Fitting a helical minibinder to an ASCH domain

An exposed protein surface poses an awkward chemical problem. Its charged groups are already comfortable in water, and its greasy side chains reward only a partner that fits them closely. The surface here, on an ASCH domain-containing protein from Chloroflexota, mixed both kinds across a helix and nearby loops. Every structure and outcome below was predicted by a model, with no experimental test.

Target sequence: MIEHTGAAALWSEYIATLPADESDKLPEPEVYGFGDSPELADELGALIKQGIKTATADLIWITEYESRPIPKSGDYSIILDGAGDPLCIIQTTDVFIAPYDEVPPEFAYDEGEGDRSLDYWRQAHWRYFGRRCADIGRKPTLTMPVICEHFQLVYRAG

Starting binder: VLNLRKTPAEQRRERREDFEDMMAALREEIADIRADGDLSEEEKRAKIERIQRYARRLIREYRGQ

Structure prediction before any mutation:
Amino acid sequence: MIEHTGAAALWSEYIATLPADESDKLPEPEVYGFGDSPELADELGALIKQGIKTATADLIWITEYESRPIPKSGDYSIILDGAGDPLCIIQTTDVFIAPYDEVPPEFAYDEGEGDRSLDYWRQAHWRYFGRRCADIGRKPTLTMPVICEHFQLVYRAG
Amino acid sequence: VLNLRKTPAEQRRERREDFEDMMAALREEIADIRADGDLSEEEKRAKIERIQRYARRLIREYRGQ
């Protein structure tokens, strides 16, 4: 059940665009914003809507701490902007796990951040994962397990 | 209104701080590995060599800018 009223409305709009035989089979979506601040959520959300960002990364340690399942292909997510309003719907297309220091440059490019380089990705995610690790009483390490998720934009708000 | 653009000086300072923070974290990781009673000496050596190799790359990349 989608508790967020605006997200539930966006989901109903998306379902209404699908053939009836497809809409009955959809898994229930997760609802969240990207990043750990309203400003980051707005920046990353804009990149998704522009088609620049088609991937996202998180830590296994965080999903374990928050008791969330690892995303899998076919999962839907309703993405919120920094104000908490629904922005778009994405569908997960691929997931793999890699140590932080083995994340591929192709994945960093698909994340779409900064100049889309692996060097930028490493710098930005060391900062980001460092904050996330501190929140759960852990220290970041070179081999910390990164969930590397690809997705496609399937519906826009608005 | 927040200005999200960074000046060149701010970018250089942020890169230096990130480099220093990461180097400090790598030194701490090595110390933790050395103190870990659950790891064999072979496992410690392998983990430390991985960190040292990454640190050398990080130093080269930082100096090349």
């Amino acid at each position: 059940m989608i508790e967020h009223t605006g997200a539930a409305a966006l989901w109903s709009e998306y379902i209404a665009t699908l053939p009836a035989d497809e809409s009955d089979k959809l898994p229930e979506p997760e609802v969240y914003g990207f990043g750990d601040s309203p400003e980051l959520a707005d920046e990353l959300g804009a990149l998704i809507k522009q088609g620049i960002k088609t991937a996202t990364a998180d830590l296994i340690w965080i999903t374990e701490y928050e008791s969330r399942p690892i995303p899998k292909s076919g999962d839907y997510s309703i993405i919120l902007d920094g104000a908490g309003d629904p922005l778009c719907i994405i569908q997960t297309t691929d997931v793999f796990i890699a140590p932080y220091d083995e994340v591929p440059p192709e994945f960093a490019y698909d994340e779409g951040e900064g100049d889309r380089s692996l060097d930028y990705w490493r710098q930005a995610h060391w900062r980001y994962f460092g904050r996330r690790c501190a929140d759960i009483g852990r220290k970041p390490t070179l081999t910390m397990p990164v969930i590397c998720e690809h997705f496609q934009l399937v519906y826009r708000a608005g | 209104v927040l200005n999200l653009r960074k000046t060149p000086a701010e970018q250089r300072r942020e890169r230096r701080e990130d480099f220093e923070d990461m180097m400090a974290a790598l030194r701490e990781e090595i110390a933790d590995i050395r103190a870990d009673g659950d790891l064999s000496e072979e496992e410690k050596r392998a983990k430390i060599e991985r960190i040292q190799r990454y640190a050398r790359r990080l130093i080269r990349e930082y100096r090349g800018q």

The binder had two helices and began without a reliable binding pose. Each round mutated the template, the best design so far. Residues numbered up to 65 belong to the binder, and higher numbers to the target.

Round 1 changed aspartate 32 to isoleucine, which scored below the template. Trading an acid for a greasy side chain on the first helix left the binder still unplaced, so no contacts could explain the drop.

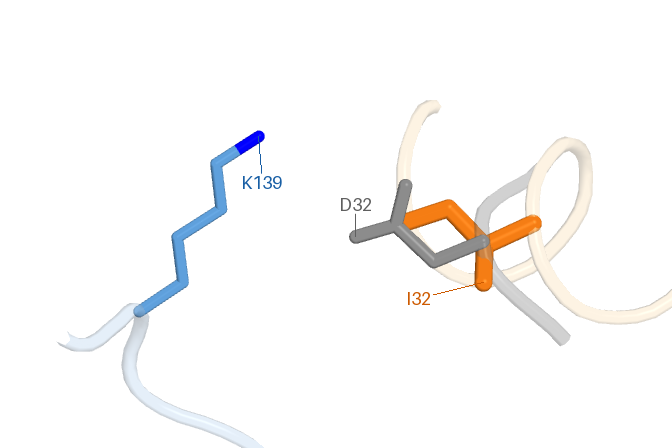
Aspartate 32 to isoleucine near Lys139, with the old side chain gray, the new one orange and target residues blue. The close-ups each come from a single predicted structure, whose polar contacts are dashed; some don't hold up in repeat predictions, and the text doesn't count them.

In round 2, glutamate 29 to proline was expected to hurt. Again no dependable pose emerged. Proline lacks the backbone hydrogen that a helix relies on, a plausible cause.

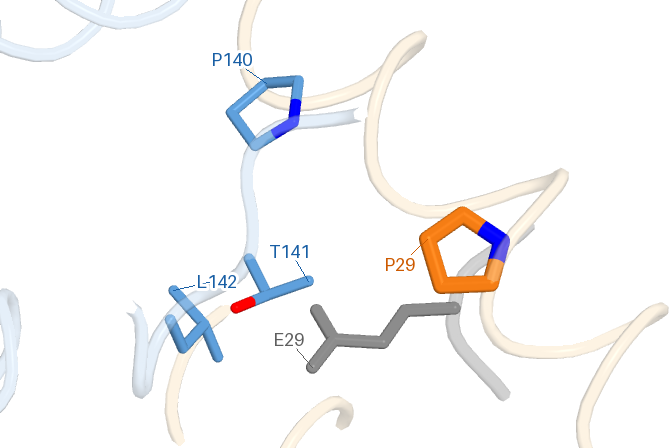
Glutamate 29 to proline, with the target's Pro140, Thr141 and Leu142.

Round 3 tried aspartate 18 to phenylalanine, which scored far above the template and replaced it. The binder now docked, with the new ring on its first helix resting against the target's Gln123 and Trp126. A broad nonpolar face probably suited that tryptophan better than a small, water-loving acid.

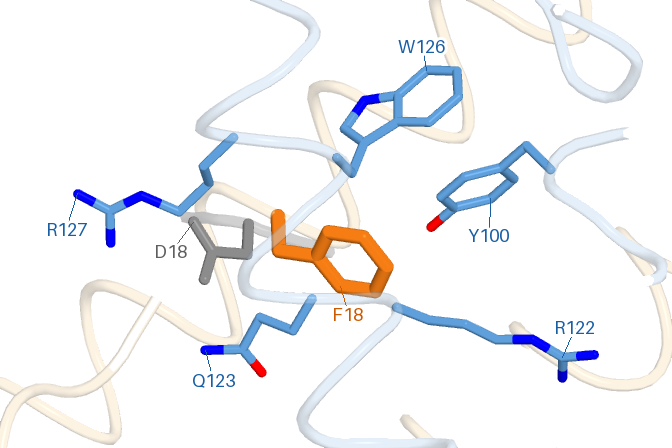
Aspartate 18 to phenylalanine, with the target's Arg122, Gln123, Trp126 and Arg127.

Round 4 paired tyrosine 54 to phenylalanine with arginine 60 to glutamate. Together they were expected to help, and both were kept. On the second helix, Phe54 retained the tyrosine's contacts with the target's Asp101 and Leu142 and added Arg122. Shedding the hydroxyl may have eased the fit. Position 60 had no lasting contact either way, though its contribution could not be separated.

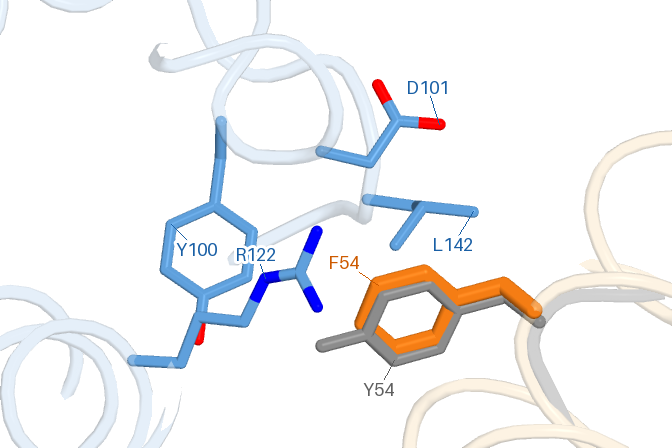
Tyrosine 54 to phenylalanine, with the target's Asp101, Arg122 and Leu142.

Round 5 combined arginine 50 to glutamine, phenylalanine 54 to aspartate and glutamate 61 to asparagine, and scored far below the template. The pose became unreliable. Arg50 had formed salt bridges with the target's Asp101 and Glu102, and an acid now replaced the ring beside Asp101. Either change could have outweighed relieving Glu61's repulsion from the target's Asp119.

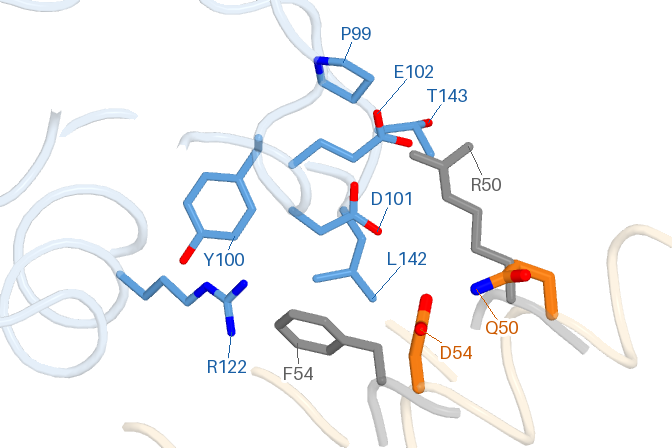
Phenylalanine 54 to aspartate and arginine 50 to glutamine, with the target's Asp101, Glu102 and Leu142.

Methionine 22 to isoleucine, in round 6, was expected to help and entered the template. Methionine had touched the target's Tyr100 and Trp126, whereas isoleucine touched only Trp126. Perhaps the stiffer, branched side chain sat more neatly against the ring.

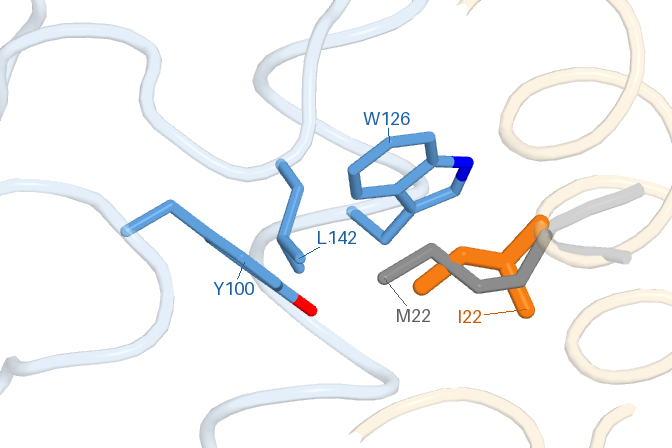
Methionine 22 to isoleucine, with the target's Tyr100 and Trp126.

Round 7, arginine 63 to glutamate, scored about level with the template and was not kept. Neither side chain held on to the target, which probably made the charge reversal harmless.

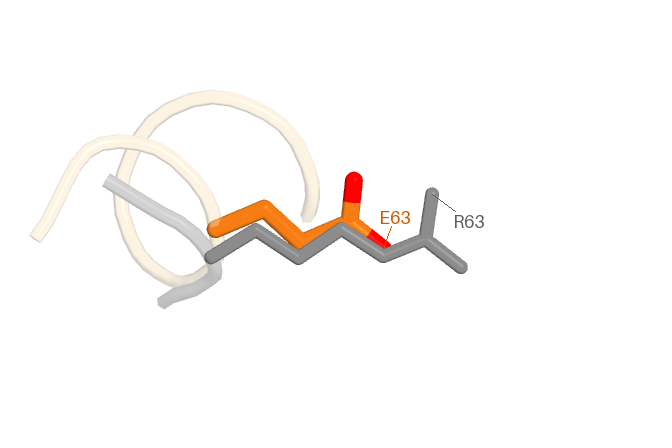
Arginine 63 to glutamate, with no target residue close enough to draw.

Round 8 brought phenylalanine 18 to tyrosine and arginine 50 to methionine, a pair expected to hurt badly. The model could no longer place the binder. Tyrosine added a hydroxyl where Phe18 had nestled against the target's Arg122, Gln123 and Trp126, while methionine could not replace Arg50's salt bridges. Either might have been responsible.

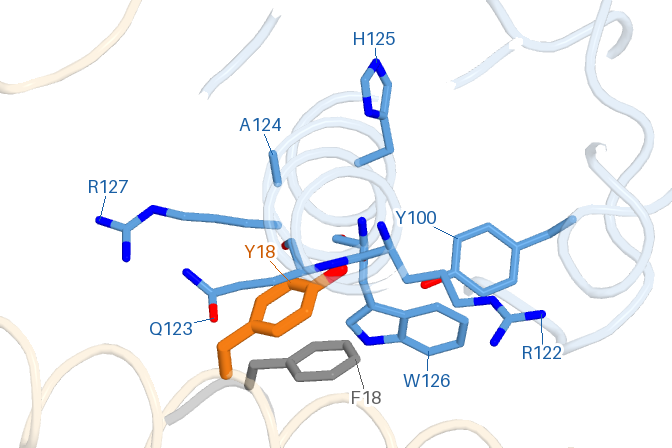
Phenylalanine 18 to tyrosine, overlaid on the earlier pose, with the target's Arg122, Gln123 and Trp126.

In round 9, phenylalanine 18 to glycine scored far below the template. Glycine only grazed the target's Gln123 and Arg127, and the binder shifted. Arg15 and Ile22 reached Gln123, and Glu61 paired with Arg122, but these gains apparently did not repay the missing ring.

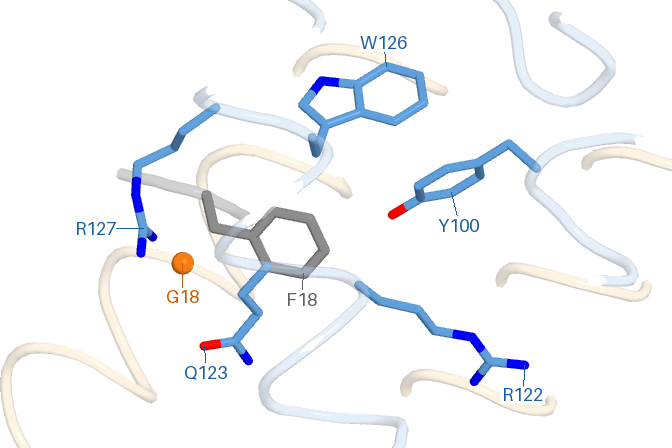
Phenylalanine 18 to glycine, with the target's Arg122, Gln123, Trp126 and Arg127.

Lysine 6 to glutamate and glutamate 14 to proline made up round 10, which fell far below the template. The binder docked differently, losing faint contacts from loop residue Lys6 to the target's Tyr120 and from Glu14 to Gln123 and Arg127. Such light touches hardly explained the drop, so the proline may have distorted the first helix.

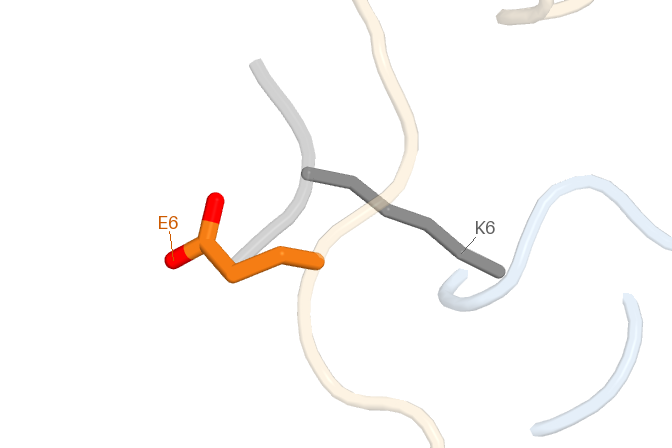
Lysine 6 to glutamate, with the old binder overlaid on the new pose and no target residue within drawing range.

Round 11 changed alanine 25 to glycine, with no appreciable difference expected, and the template stayed. Alanine's methyl group had leaned on the target's Trp126, but that contact seemed dispensable.

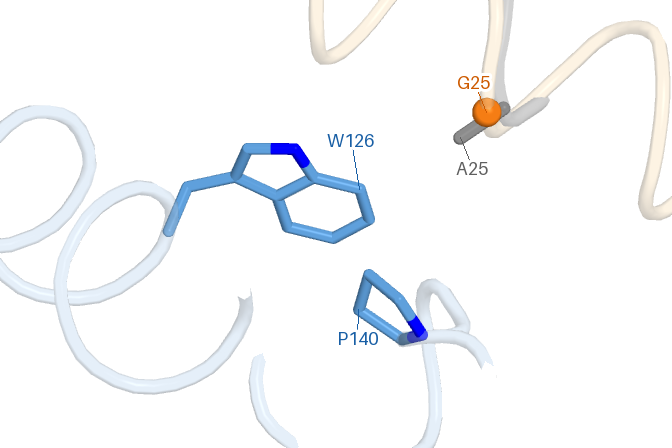
Alanine 25 to glycine, with the target's Trp126 and Pro140.

Glutamate 28 to lysine, in round 12, was expected to hurt severely. Glu28 had lain along the target's Lys139 and formed a salt bridge with it. Lys28 found no stable partner and the binder took another pose, consistent with attraction turning into repulsion.

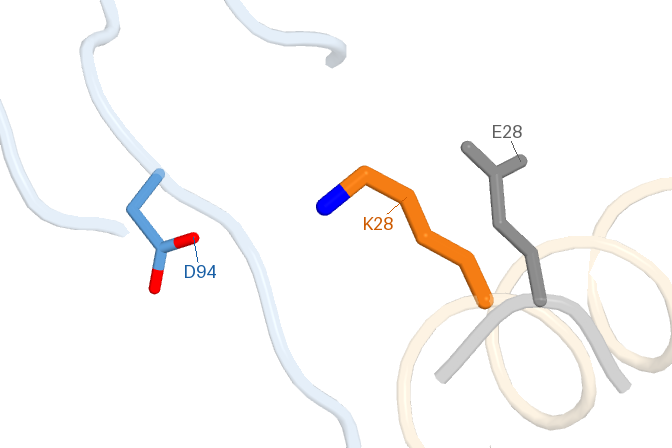
Glutamate 28 to lysine, with the old binder overlaid on the new pose and the target's Asp94 drawn.

Round 13 tested isoleucine 22 to leucine, which scored below the template. Leucine still met the target's Trp126, and new salt bridges joined Arg15 to Asp119 and Glu61 to Arg122. The contacts did not explain the loss, although isoleucine's edge over both leucine and methionine suggested that branching near the backbone mattered.

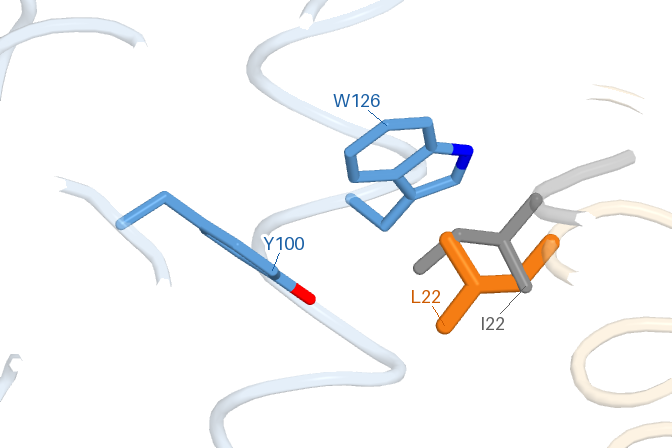
Isoleucine 22 to leucine, with the target's Tyr100 and Trp126.

Round 14 joined arginine 13 to glutamate, phenylalanine 18 to glycine and alanine 25 to glycine. The trio scored above the template and was carried forward. Arg13 had sat near the target's like-charged Arg127, a clash Glu13 removed without making a contact itself. Both glycines merely brushed the target, but Asp21 gained a salt bridge to Arg127, Ile22 reached Arg122, and Arg15 made a backbone hydrogen bond with Gln123.

Alone, Gly18 had been very costly and Gly25 neutral. Less repulsion and less bulk may together have let the helix settle closer, but no single mutation could claim the gain.

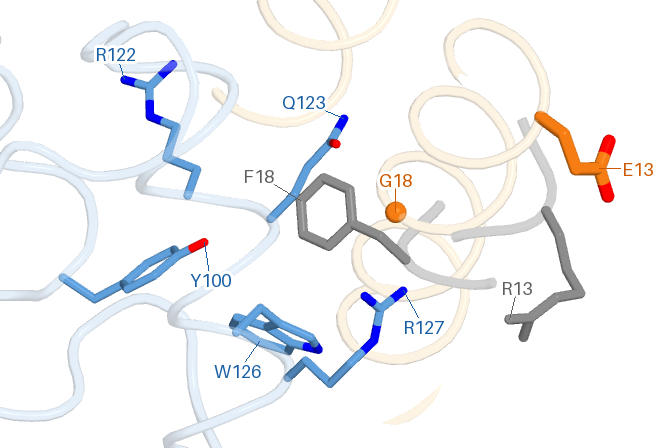
Phenylalanine 18 to glycine and arginine 13 to glutamate, with the target's Gln123, Trp126 and Arg127.

Round 15 made three mutations: alanine 9 to glutamate, arginine 63 to glutamate and glycine 64 to alanine. They scored much like the template and were set aside. None of these positions engaged the target, and losing Gln65's hydrogen bond to the target's Asp119 appeared to cost little.

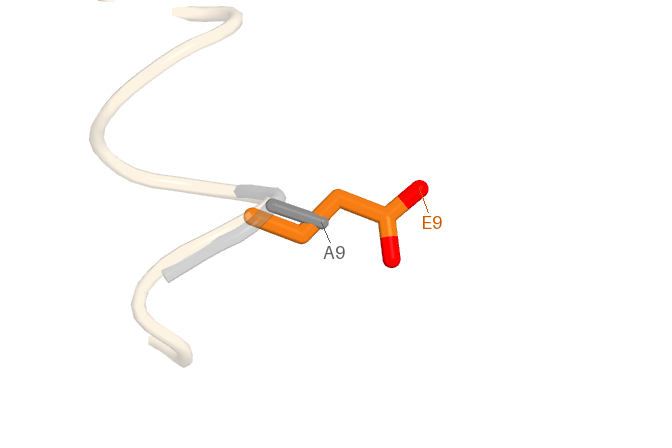
Alanine 9 to glutamate, with no target residue near enough to show.

In round 16, glutamate 17 to threonine, arginine 50 to methionine and isoleucine 51 to valine were expected to hurt greatly. Thr17 gained a hydrogen bond to the target's Arg127, and Val51 still touched Leu142. Met50 kept the contact with Thr143 but gave up the salt bridges to Asp101 and Glu102. That was the likeliest cause, since every variant lacking Arg50 fared badly, though it was never mutated alone.

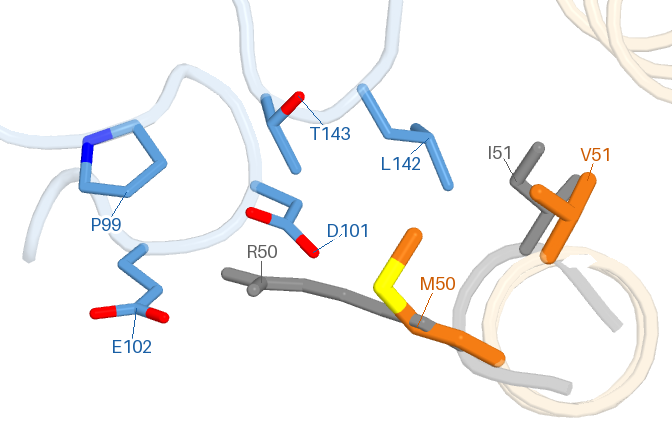
Arginine 50 to methionine and isoleucine 51 to valine, with the target's Asp101, Glu102, Leu142 and Thr143.

Round 17, arginine 15 to tyrosine with leucine 26 to valine, scored below the template. Tyr15 added packing against the target's Asp119 and Gln123 and a hydrogen bond to Asp119, while Gln65 lost its own bond there. The shorter Val26 scarcely reached the target's Leu142, and that thinner nonpolar contact may have outweighed the gains.

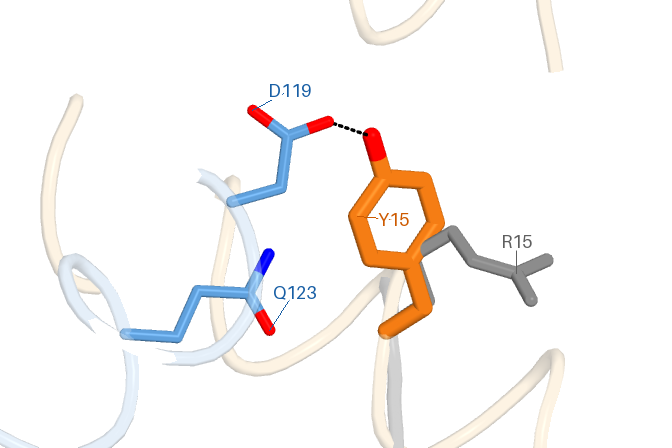
Arginine 15 to tyrosine, with the target's Asp119 and Gln123.

Round 18 changed glutamate 29 to lysine and landed far below the template. Glu29 had rested on the target's Thr141 and hydrogen-bonded to the backbone of Leu142. Lysine cannot accept such a bond, and no trustworthy pose remained.

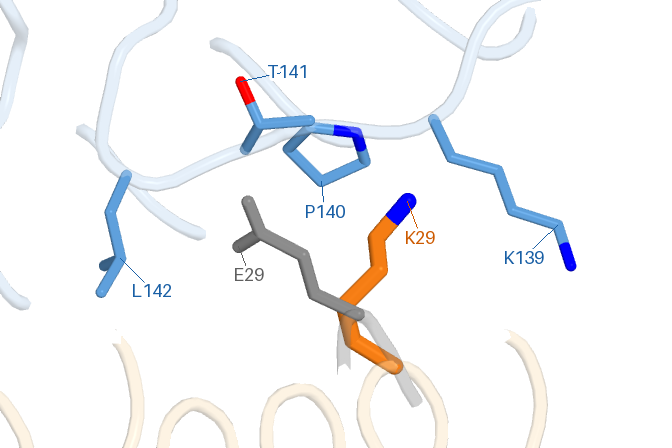
Glutamate 29 to lysine, with the target's Lys139, Thr141 and Leu142.

The best design came from round 14. It scored far above the start, with a confidently predicted interface, and carried Glu13, Gly18, Ile22, Gly25, Phe54 and Glu60.

Final binder: VLNLRKTPAEQREERREGFEDIMAGLREEIADIRADGDLSEEEKRAKIERIQRFARRLIEEYRGQ

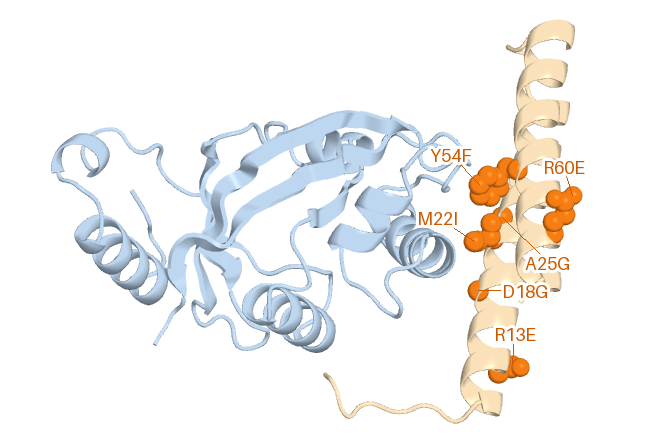
The final complex, with the target pale blue, the binder pale orange and side chains that differ from the start as orange spheres.

For this target, the predictions favor a nonpolar center edged with matched charges. In the center, the binder's Ile22 lay against the target's Trp126, while Leu26, Ile51 and Phe54 gathered around Leu142. At the edges, they favor arginine at 50 for the target's Asp101 and Glu102, acids at 28 and 32 for Lys139, and glutamate at 29 for the Leu142 backbone. Asp21 and Glu61 supplied acids for the target's Arg127 and Arg122.

Position 18 depended on context, with glycine favored over phenylalanine only alongside Glu13 and Gly25. The predictions argue against lysine at 28 or 29, leucine at 22 and proline in the first helix, and more tentatively against removing the charge at 50, shortening Leu26 or placing an acid at 54.